User: The target is the bifunctional nicotinamide mononucleotide adenylyltransferase/ADP-ribose pyrophosphatase from Streptococcus, possibly just one domain: MEIKKHFGVYGVCFENGKLLCIEKTRGPYQHRYDLPGGSQQLGEGLTKTLIREVLEETGYKLKGYANPRIYDVLVQEDGQDFAVHHIMAFYDIVLDFEHSQNSISQEVLDGSNDSANALWVNLEEITTENASPLVLKVKSELLGFPELDMTSYRNWKVK

The starting minibinder is: VLTEREQDDRQMAALLGFLEFYLGQAEDLAKNGSSPRDRARFAWHAARARASIERLREILERR

Modelled complex:
Amino acid sequence: MEIKKHFGVYGVCFENGKLLCIEKTRGPYQHRYDLPGGSQQLGEGLTKTLIREVLEETGYKLKGYANPRIYDVLVQEDGQDFAVHHIMAFYDIVLDFEHSQNSISQEVLDGSNDSANALWVNLEEITTENASPLVLKVKSELLGFPELDMTSYRNWKVK
Amino acid sequence: VLTEREQDDRQMAALLGFLEFYLGQAEDLAKNGSSPRDRARFAWHAARARASIERLREILERR
């Protein structure tokens, strides 16, 4: 079975019991809570990618980022003859609420990202049925039980 | 011009180097931090950094 690699960088913002999420409209994690982020453009590097993707997908600019860490999953969609090894660099992020409001509508309407809207989600609302593997990794981490081993999904259902 | 895979591998290798440096600092603060809360916080950061270093080494060594 072929295994394809995907590497992305994602922002984790947890405030007042709520996790900053997006909901993608296409891809293996569509119609699930997902993290803002994505893959680098040529020559971009991780932190510029993080800043760009969070802005594009949520409309928030960043004041800071810290604490990079790696998680990975292996996802095979139901009926596919290949799997994707999704490698994720997570950063804790600090949002710049004061300077963010003016850019939300233009970046979202540009069609340069695959999310519908930014969402603030209580951890207790996050389930295996409504969240991406990324969000599940973050939930476990925030509850004090980080899932450090690669998690495999062999019959992943795309919603 | 690097391929997307080669660029990703370079970024993962750069992150590995940063984490190796960061781990040393986090471990020092976990041992020598000024309060029990700070020591516990940096012990937590060190544990995550160590796990990430191990995973990155495995990922970069495959093939």
């Amino acid at each position: 079975m072929e295994i394809k690699k995907h590497f992305g960088v994602y922002g984790v913002c947890f405030e007042n019991g709520k996790l900053l999420c997006i909901e993608k409209t296409r891809g293996p994690y569509q119609h699930r809570y997902d993290l803002p982020g994505g893959s680098q453009q040529l020559g971009e590097g991780l932190t510029k990618t993080l800043i760009r993707e969070v802005l594009e997908e949520t409309g928030y600019k960043l004041k800071g980022y810290a604490n990079p860490r790696i998680y990975d999953v292996l996802v095979q969609e139901d009926g596919q003859d290949f799997a994707v090894h999704h490698i994720m660099a997570f950063y804790d992020i600090v949002l710049d609420f004061e300077h963010s409001q003016n850019s939300i509508s233009q970046e979202v309407l540009d069609g340069s990202n695959d999310s519908a809207n930014a969402l603030w989600v209580n951890l207790e609302e996050i389930t295996t049925e409504n969240a991406s593997p990324l969000v599940l990794k973050v939930k476990s981490e925030l509850l004090g039980f980080p899932e450090l081993d690669m998690t495999s999904y062999r019959n992943w259902k795309v919603k | 011009v690097l391929t997307e895979r080669e660029q990703d591998d370079r970024q993962m290798a750069a992150l590995l180097g940063f984490l190796e440096f960061y781990l040393g600092q986090a471990e020092d603060l976990a041992k020598n931090g000024s309060s029990p809360r700070d020591r516990a916080r940096f012990a937590w950061h060190a544990a995550r950094a160590r796990a990430s270093i191990e995973r990155l080494r495995e990922i970069l060594e495959r093939r």

Where does it sit?

Model: Two binder helices lie across target strands carrying Phe7, Ile70 and Ile87, bordered by Leu46, Pro68 and the charged Lys5, Arg69, Asp72 and Glu141. All structures and outcomes here are computed predictions, not laboratory measurements.

User: The first trial changes the binder with Q7K, L15V and W44Y. On the target, Gln7 hydrogen-bonds to Gln40 and Gly43, Leu15 touches Leu46, Pro68 and Ile70, and Trp44 meets Pro146. What happens?

Model: It comes out far behind in the prediction, with no reliable placement. Shrinking two hydrophobic side chains may loosen the fit.

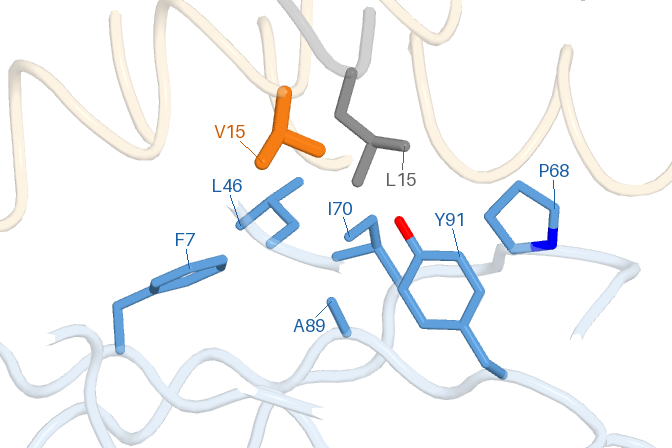
L15V near target Leu46, Pro68 and Ile70, with the old side chain gray, the new orange and target residues blue. Only one of the repeated predictions is pictured each time, with dashes for its possible hydrogen bonds; some don't hold up in repeat predictions, and the text doesn't count them.

User: What about Q7E, Q11A and I59Y? Besides Gln7's bonds, Gln11 rests against target Gly45 and Leu46, and Ile59 against Ile87.

Model: The predicted effect is strongly negative. The binder's position becomes uncertain, leaving the cause unclear.

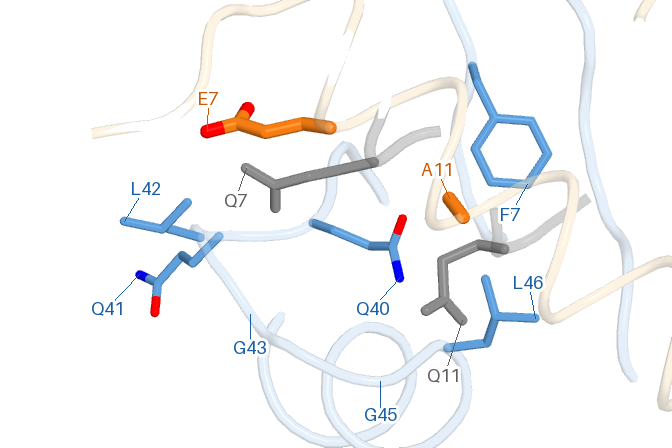
Q11A and Q7E near target Gln40, Gly43 and Leu46.

User: Next come Q7W, R48Q and S52E. Gln7 bonds as before, Arg48 pairs with target Glu141 beside Arg69, and Ser52 hydrogen-bonds to Ile70's backbone.

Model: This is expected to be a much weaker binder, without a settled orientation. Glutamate may be too long for serine's backbone bond.

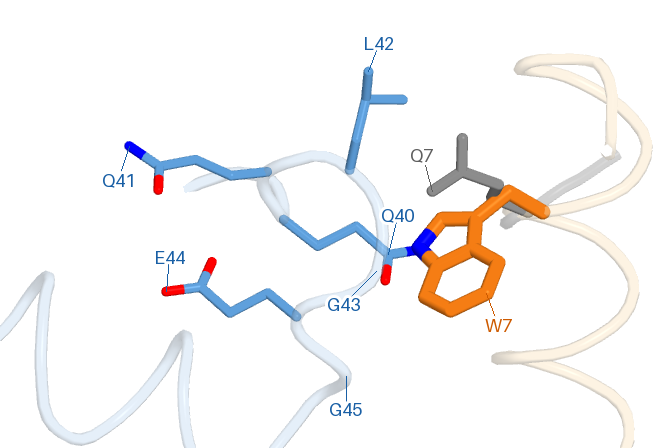
Q7W overlaid on the parent's pose, near target Gln40 and Leu42.

User: And R48L, R55K and L56K? Arg48 and Arg55 form salt bridges to target Glu141 and Asp72, while Leu56 touches Ile70.

Model: That is a far poorer predicted binder, lacking a dependable fit. Losing the Glu141 bridge and putting charge against Ile70 could both hurt.

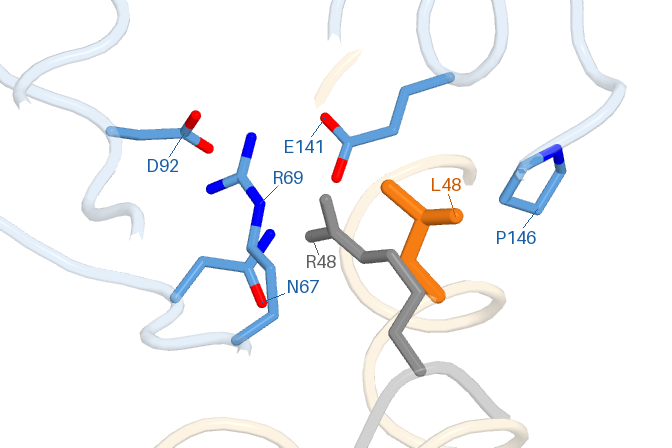
R48L near target Arg69 and Glu141.

User: How do L19P, R48Q and A51V fare? Leu19 contacts target Pro68, Arg48 bridges to Glu141, and Ala51 meets Leu148.

Model: They fall far behind in the prediction, and no clear complex emerges. Proline probably disrupts the first helix, though it isn't tested alone.

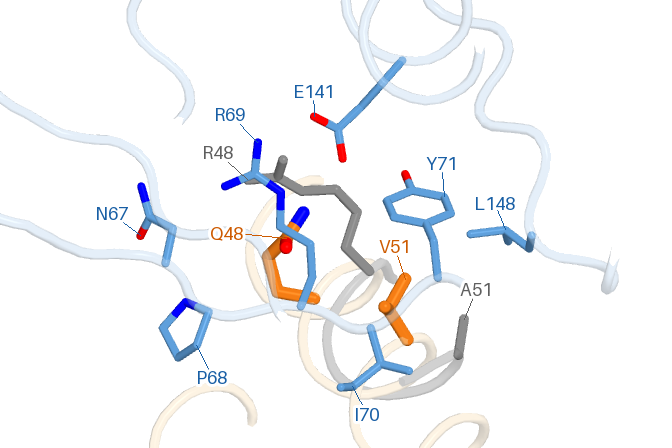
R48Q and A51V overlaid on the parent's pose, near target Arg69, Glu141 and Leu148.

User: Now D8A, L19I and R62F. Asp8 lies against target Phe7 and hydrogen-bonds to Gln40, Leu19 touches Pro68, and Arg62 grazes Lys5.

Model: A much weaker binder is expected, its placement unresolved. Alanine gives up the hydrogen bond and adds little surface, which may contribute.

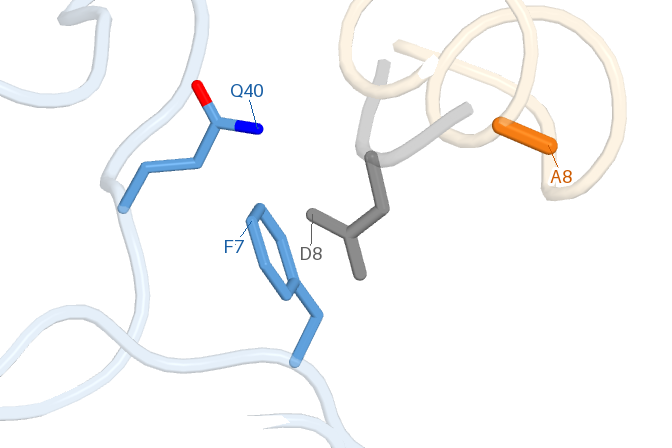
D8A overlaid on the parent's pose, near target Phe7 and Gln40.

User: What about D8F alone, replacing that same aspartate beside target Phe7 and Gln40?

Model: It comes out ahead in the prediction and becomes the parent sequence. Phe8 lies against target Lys5 and Ile87, and binder Leu15 gains Phe7 and Ala89, though some peripheral contacts go. Covering nonpolar strand surface apparently outweighs the lost hydrogen bond.

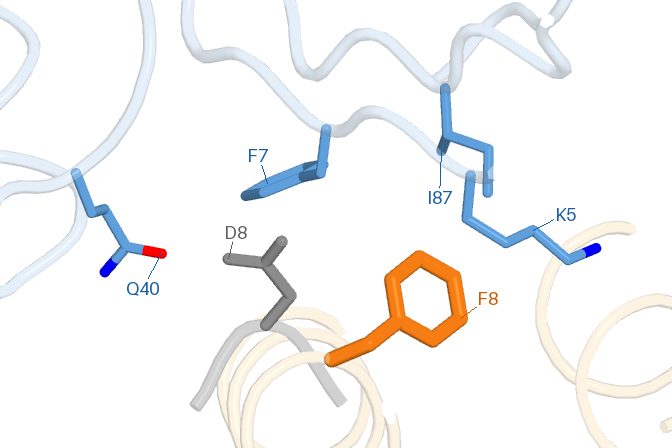
D8F among target Lys5, Phe7, Gln40 and Ile87.

User: Then L15F, F18I and R48Q? Leu15 touches target Phe7, Leu46, Ile70 and Ala89; Phe18 touches Thr47, Pro68 and Tyr91; Arg48 bridges to Glu141 near Arg69.

Model: This is a better predicted binder, and all three carry forward. Phe15 additionally reaches Pro68, Arg69 and Tyr91, while Ile18 keeps only Pro68. Gln48 hydrogen-bonds to Asn67 and Glu141, presumably easing repulsion from Arg69. The credit can't be divided here.

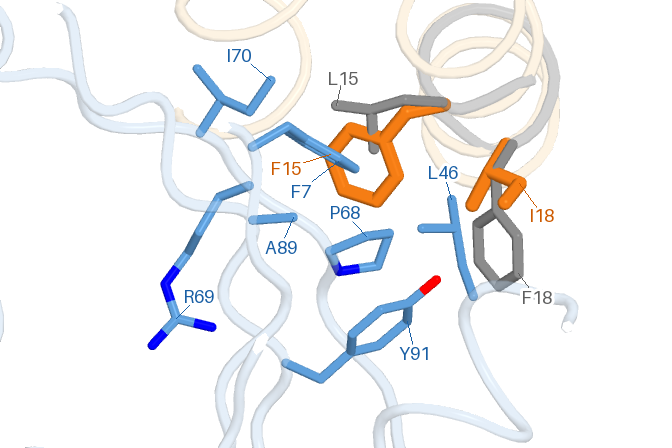
L15F and F18I near target Leu46, Pro68 and Tyr91.

User: Next are F8L, F15L and I59F. Phe8 covers target Lys5, Phe7 and Ile87, Phe15 fills the patch around Leu46 and Ile70, and Ile59 meets His85.

Model: The predicted effect is heavily negative, with no trustworthy arrangement. Evidently, staying hydrophobic isn't enough, and shape may matter.

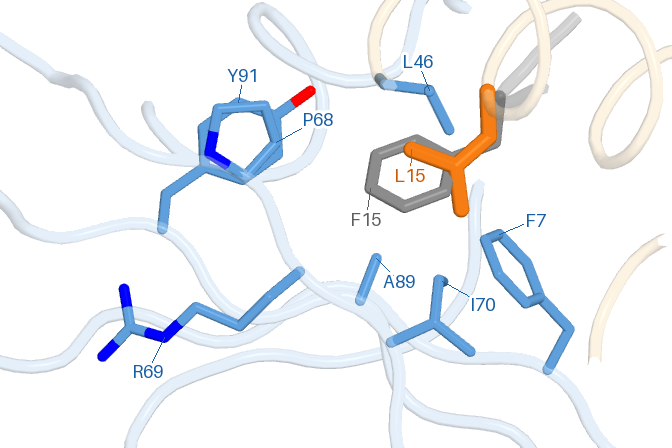
F15L near target Phe7, Leu46 and Ile70.

User: What of A13R, R62E and R63S, where none of the old residues steadily touches the target?

Model: A stronger binder is expected, so this becomes the parent sequence. Glu62 brushes target Lys5 and His85, and binder Arg55 regains contact with Ile70; Arg13 and Ser63 make no lasting contact. Negative charge near Lys5 may help, but the contacts explain little.

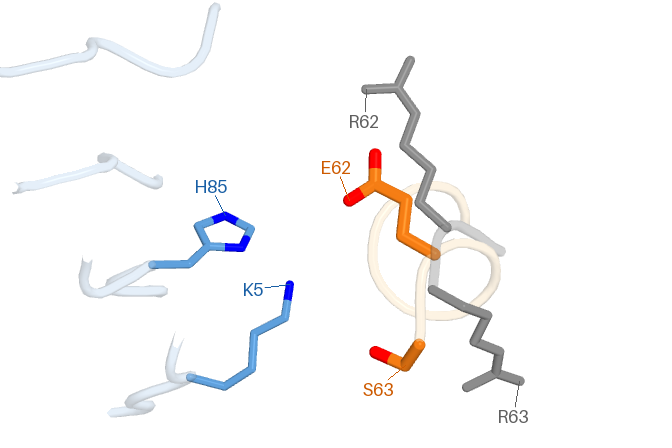
R62E and R63S with target Lys5 and His85.

User: And Q11R, R55K and I59V? Gln11 touches target Phe7 and bonds to Gln40, Arg55 touches Ile70 and bridges to Asp72, and Ile59 meets His85 and Ile87.

Model: They come out far behind in the prediction. Arg11 and Lys55 keep those partners and add backbone bonds to Gln40 and Leu148, respectively. Val59 loses His85 and binder Phe15 loses Arg69, which hardly explains so large a drop.

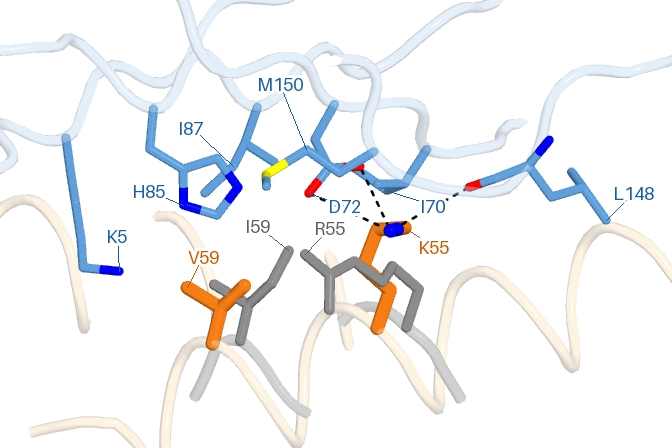
R55K and I59V near target Asp72, His85 and Ile87.

User: Now F15Y, L56Y and I59K. Phe15 occupies its hydrophobic patch, Leu56 touches target Ile70, and Ile59 touches His85 and Ile87.

Model: The result is a much poorer predicted binder that can't be placed reliably. Hydroxyls and a charge may suit this nonpolar surface badly.

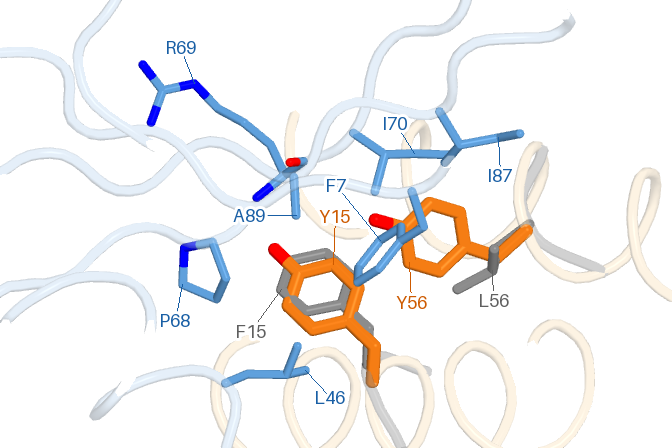
F15Y and L56Y overlaid on the parent's pose, near target Phe7, Ile70 and Ile87.

User: What does F15L do alone? Phe15 contacts target Phe7, Leu46, Pro68, Arg69, Ile70, Ala89 and Tyr91.

Model: The prediction is essentially unchanged, and the parent keeps Phe15. Leucine retains Phe7, Leu46, Ile70 and Ala89, apparently enough. That suggests the earlier gain with L15F owed more to F18I or R48Q, and the earlier loss with F15L to F8L or I59F.

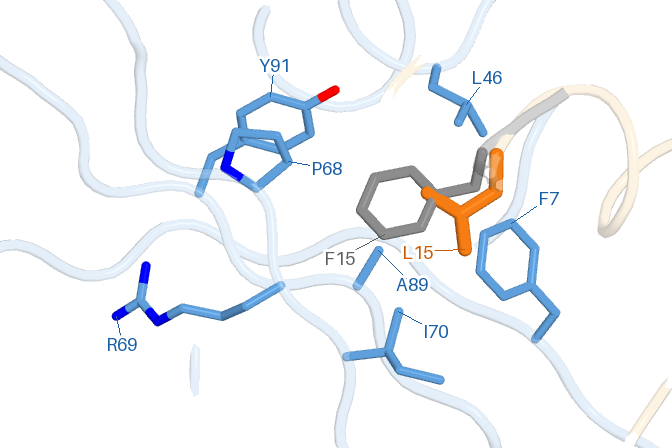
F15L among target Phe7, Leu46, Ile70 and Ala89.

User: And F15D, replacing the same ring in that patch?

Model: It is expected to be a far weaker binder, with no definite docking position. Since leucine is tolerated, burying a short, charged side chain is the likely problem.

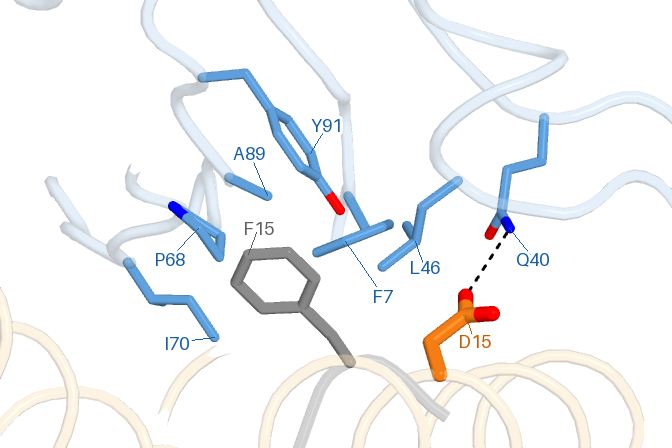
F15D near target Phe7, Leu46 and Ile70.

User: How about A14S, S52N and L56E? Ala14 has no steady partner, Ser52 touches target Arg69 and bonds to Ile70's backbone, and Leu56 contacts Ile70.

Model: The predicted effect is sharply negative, and the binding geometry is uncertain. Asparagine may crowd the strand, while glutamate puts charge against Ile70.

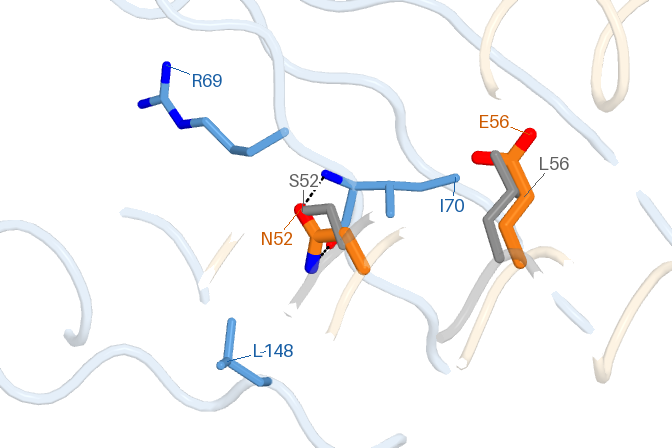
S52N and L56E near target Arg69 and Ile70.

User: Then F8E, Y22I and S52W? Phe8 covers target Lys5, Phe7 and Ile87, Tyr22 meets Asn67 and Pro68, and Ser52 holds Ile70's backbone.

Model: This lands far behind in the prediction, without a convincing complex. Restoring an acid at position 8 plausibly undoes its hydrophobic contact, and tryptophan may not fit at 52.

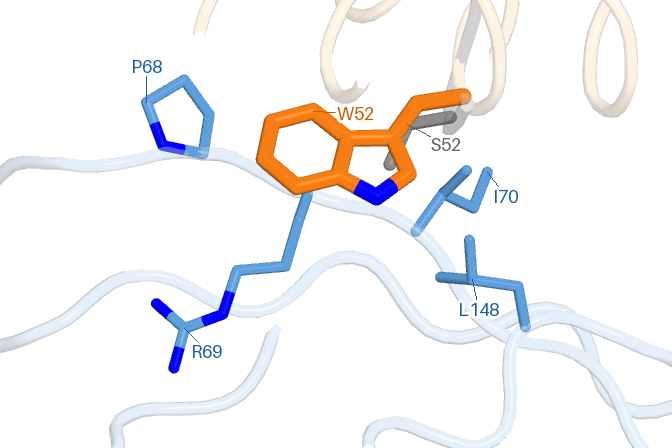
S52W near target Pro68, Arg69 and Ile70.

User: What about H45L, S52D and R55Y? His45 hydrogen-bonds to target Asn67, Ser52 to Ile70's backbone, and Arg55 bridges to Asp72.

Model: It is a far poorer predicted binder, with an indeterminate position. Each change removes a polar anchor, so any could be responsible.

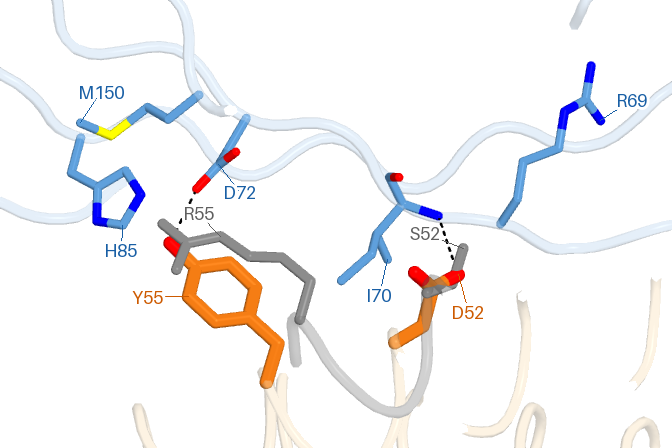
R55Y and S52D near target Arg69, Ile70 and Asp72.

User: Which design is best overall?

Model: The one carrying D8F, A13R, L15F, F18I, R48Q, R62E and R63S. It comes out far ahead of the start in the prediction, with a confidently modelled interface: VLTEREQFDRQMRAFLGILEFYLGQAEDLAKNGSSPRDRARFAWHAAQARASIERLREILEES

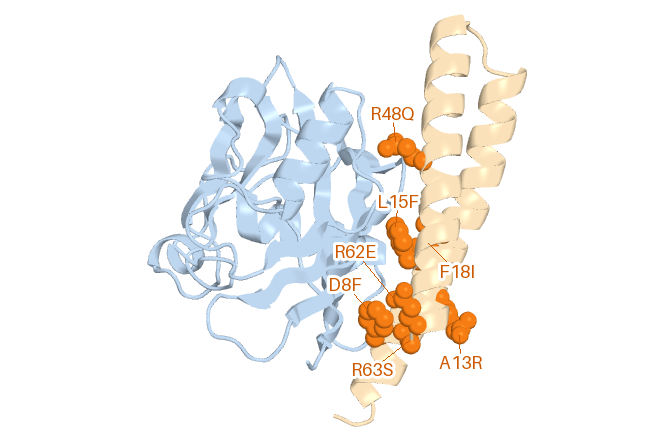
The final complex, with the target pale blue, the binder pale orange and changed side chains as orange spheres.

User: So what does this target want?

Model: The predictions favor hydrophobic cover over its strands: binder Phe8 on target Lys5, Phe7 and Ile87, and phenylalanine or leucine at 15 against Leu46, Ile70 and Ala89. Those preferences rest on single changes. Binder Met12, Leu56 and Ile59 extend the cover, while Ile18, Leu19 and Tyr22 surround target Pro68.

Around that core, the favored design has polar partners: binder Gln11 for Gln40, His45 for Asn67, Gln48 for Tyr71 and Glu141, a small Ser52 for Ile70's backbone, and Arg55 for Asp72.

The predictions most clearly disfavor aspartate at 15. On weaker evidence from combined changes, they also argue against charge at 8, 56 or 59, larger residues at 52, and proline within a helix.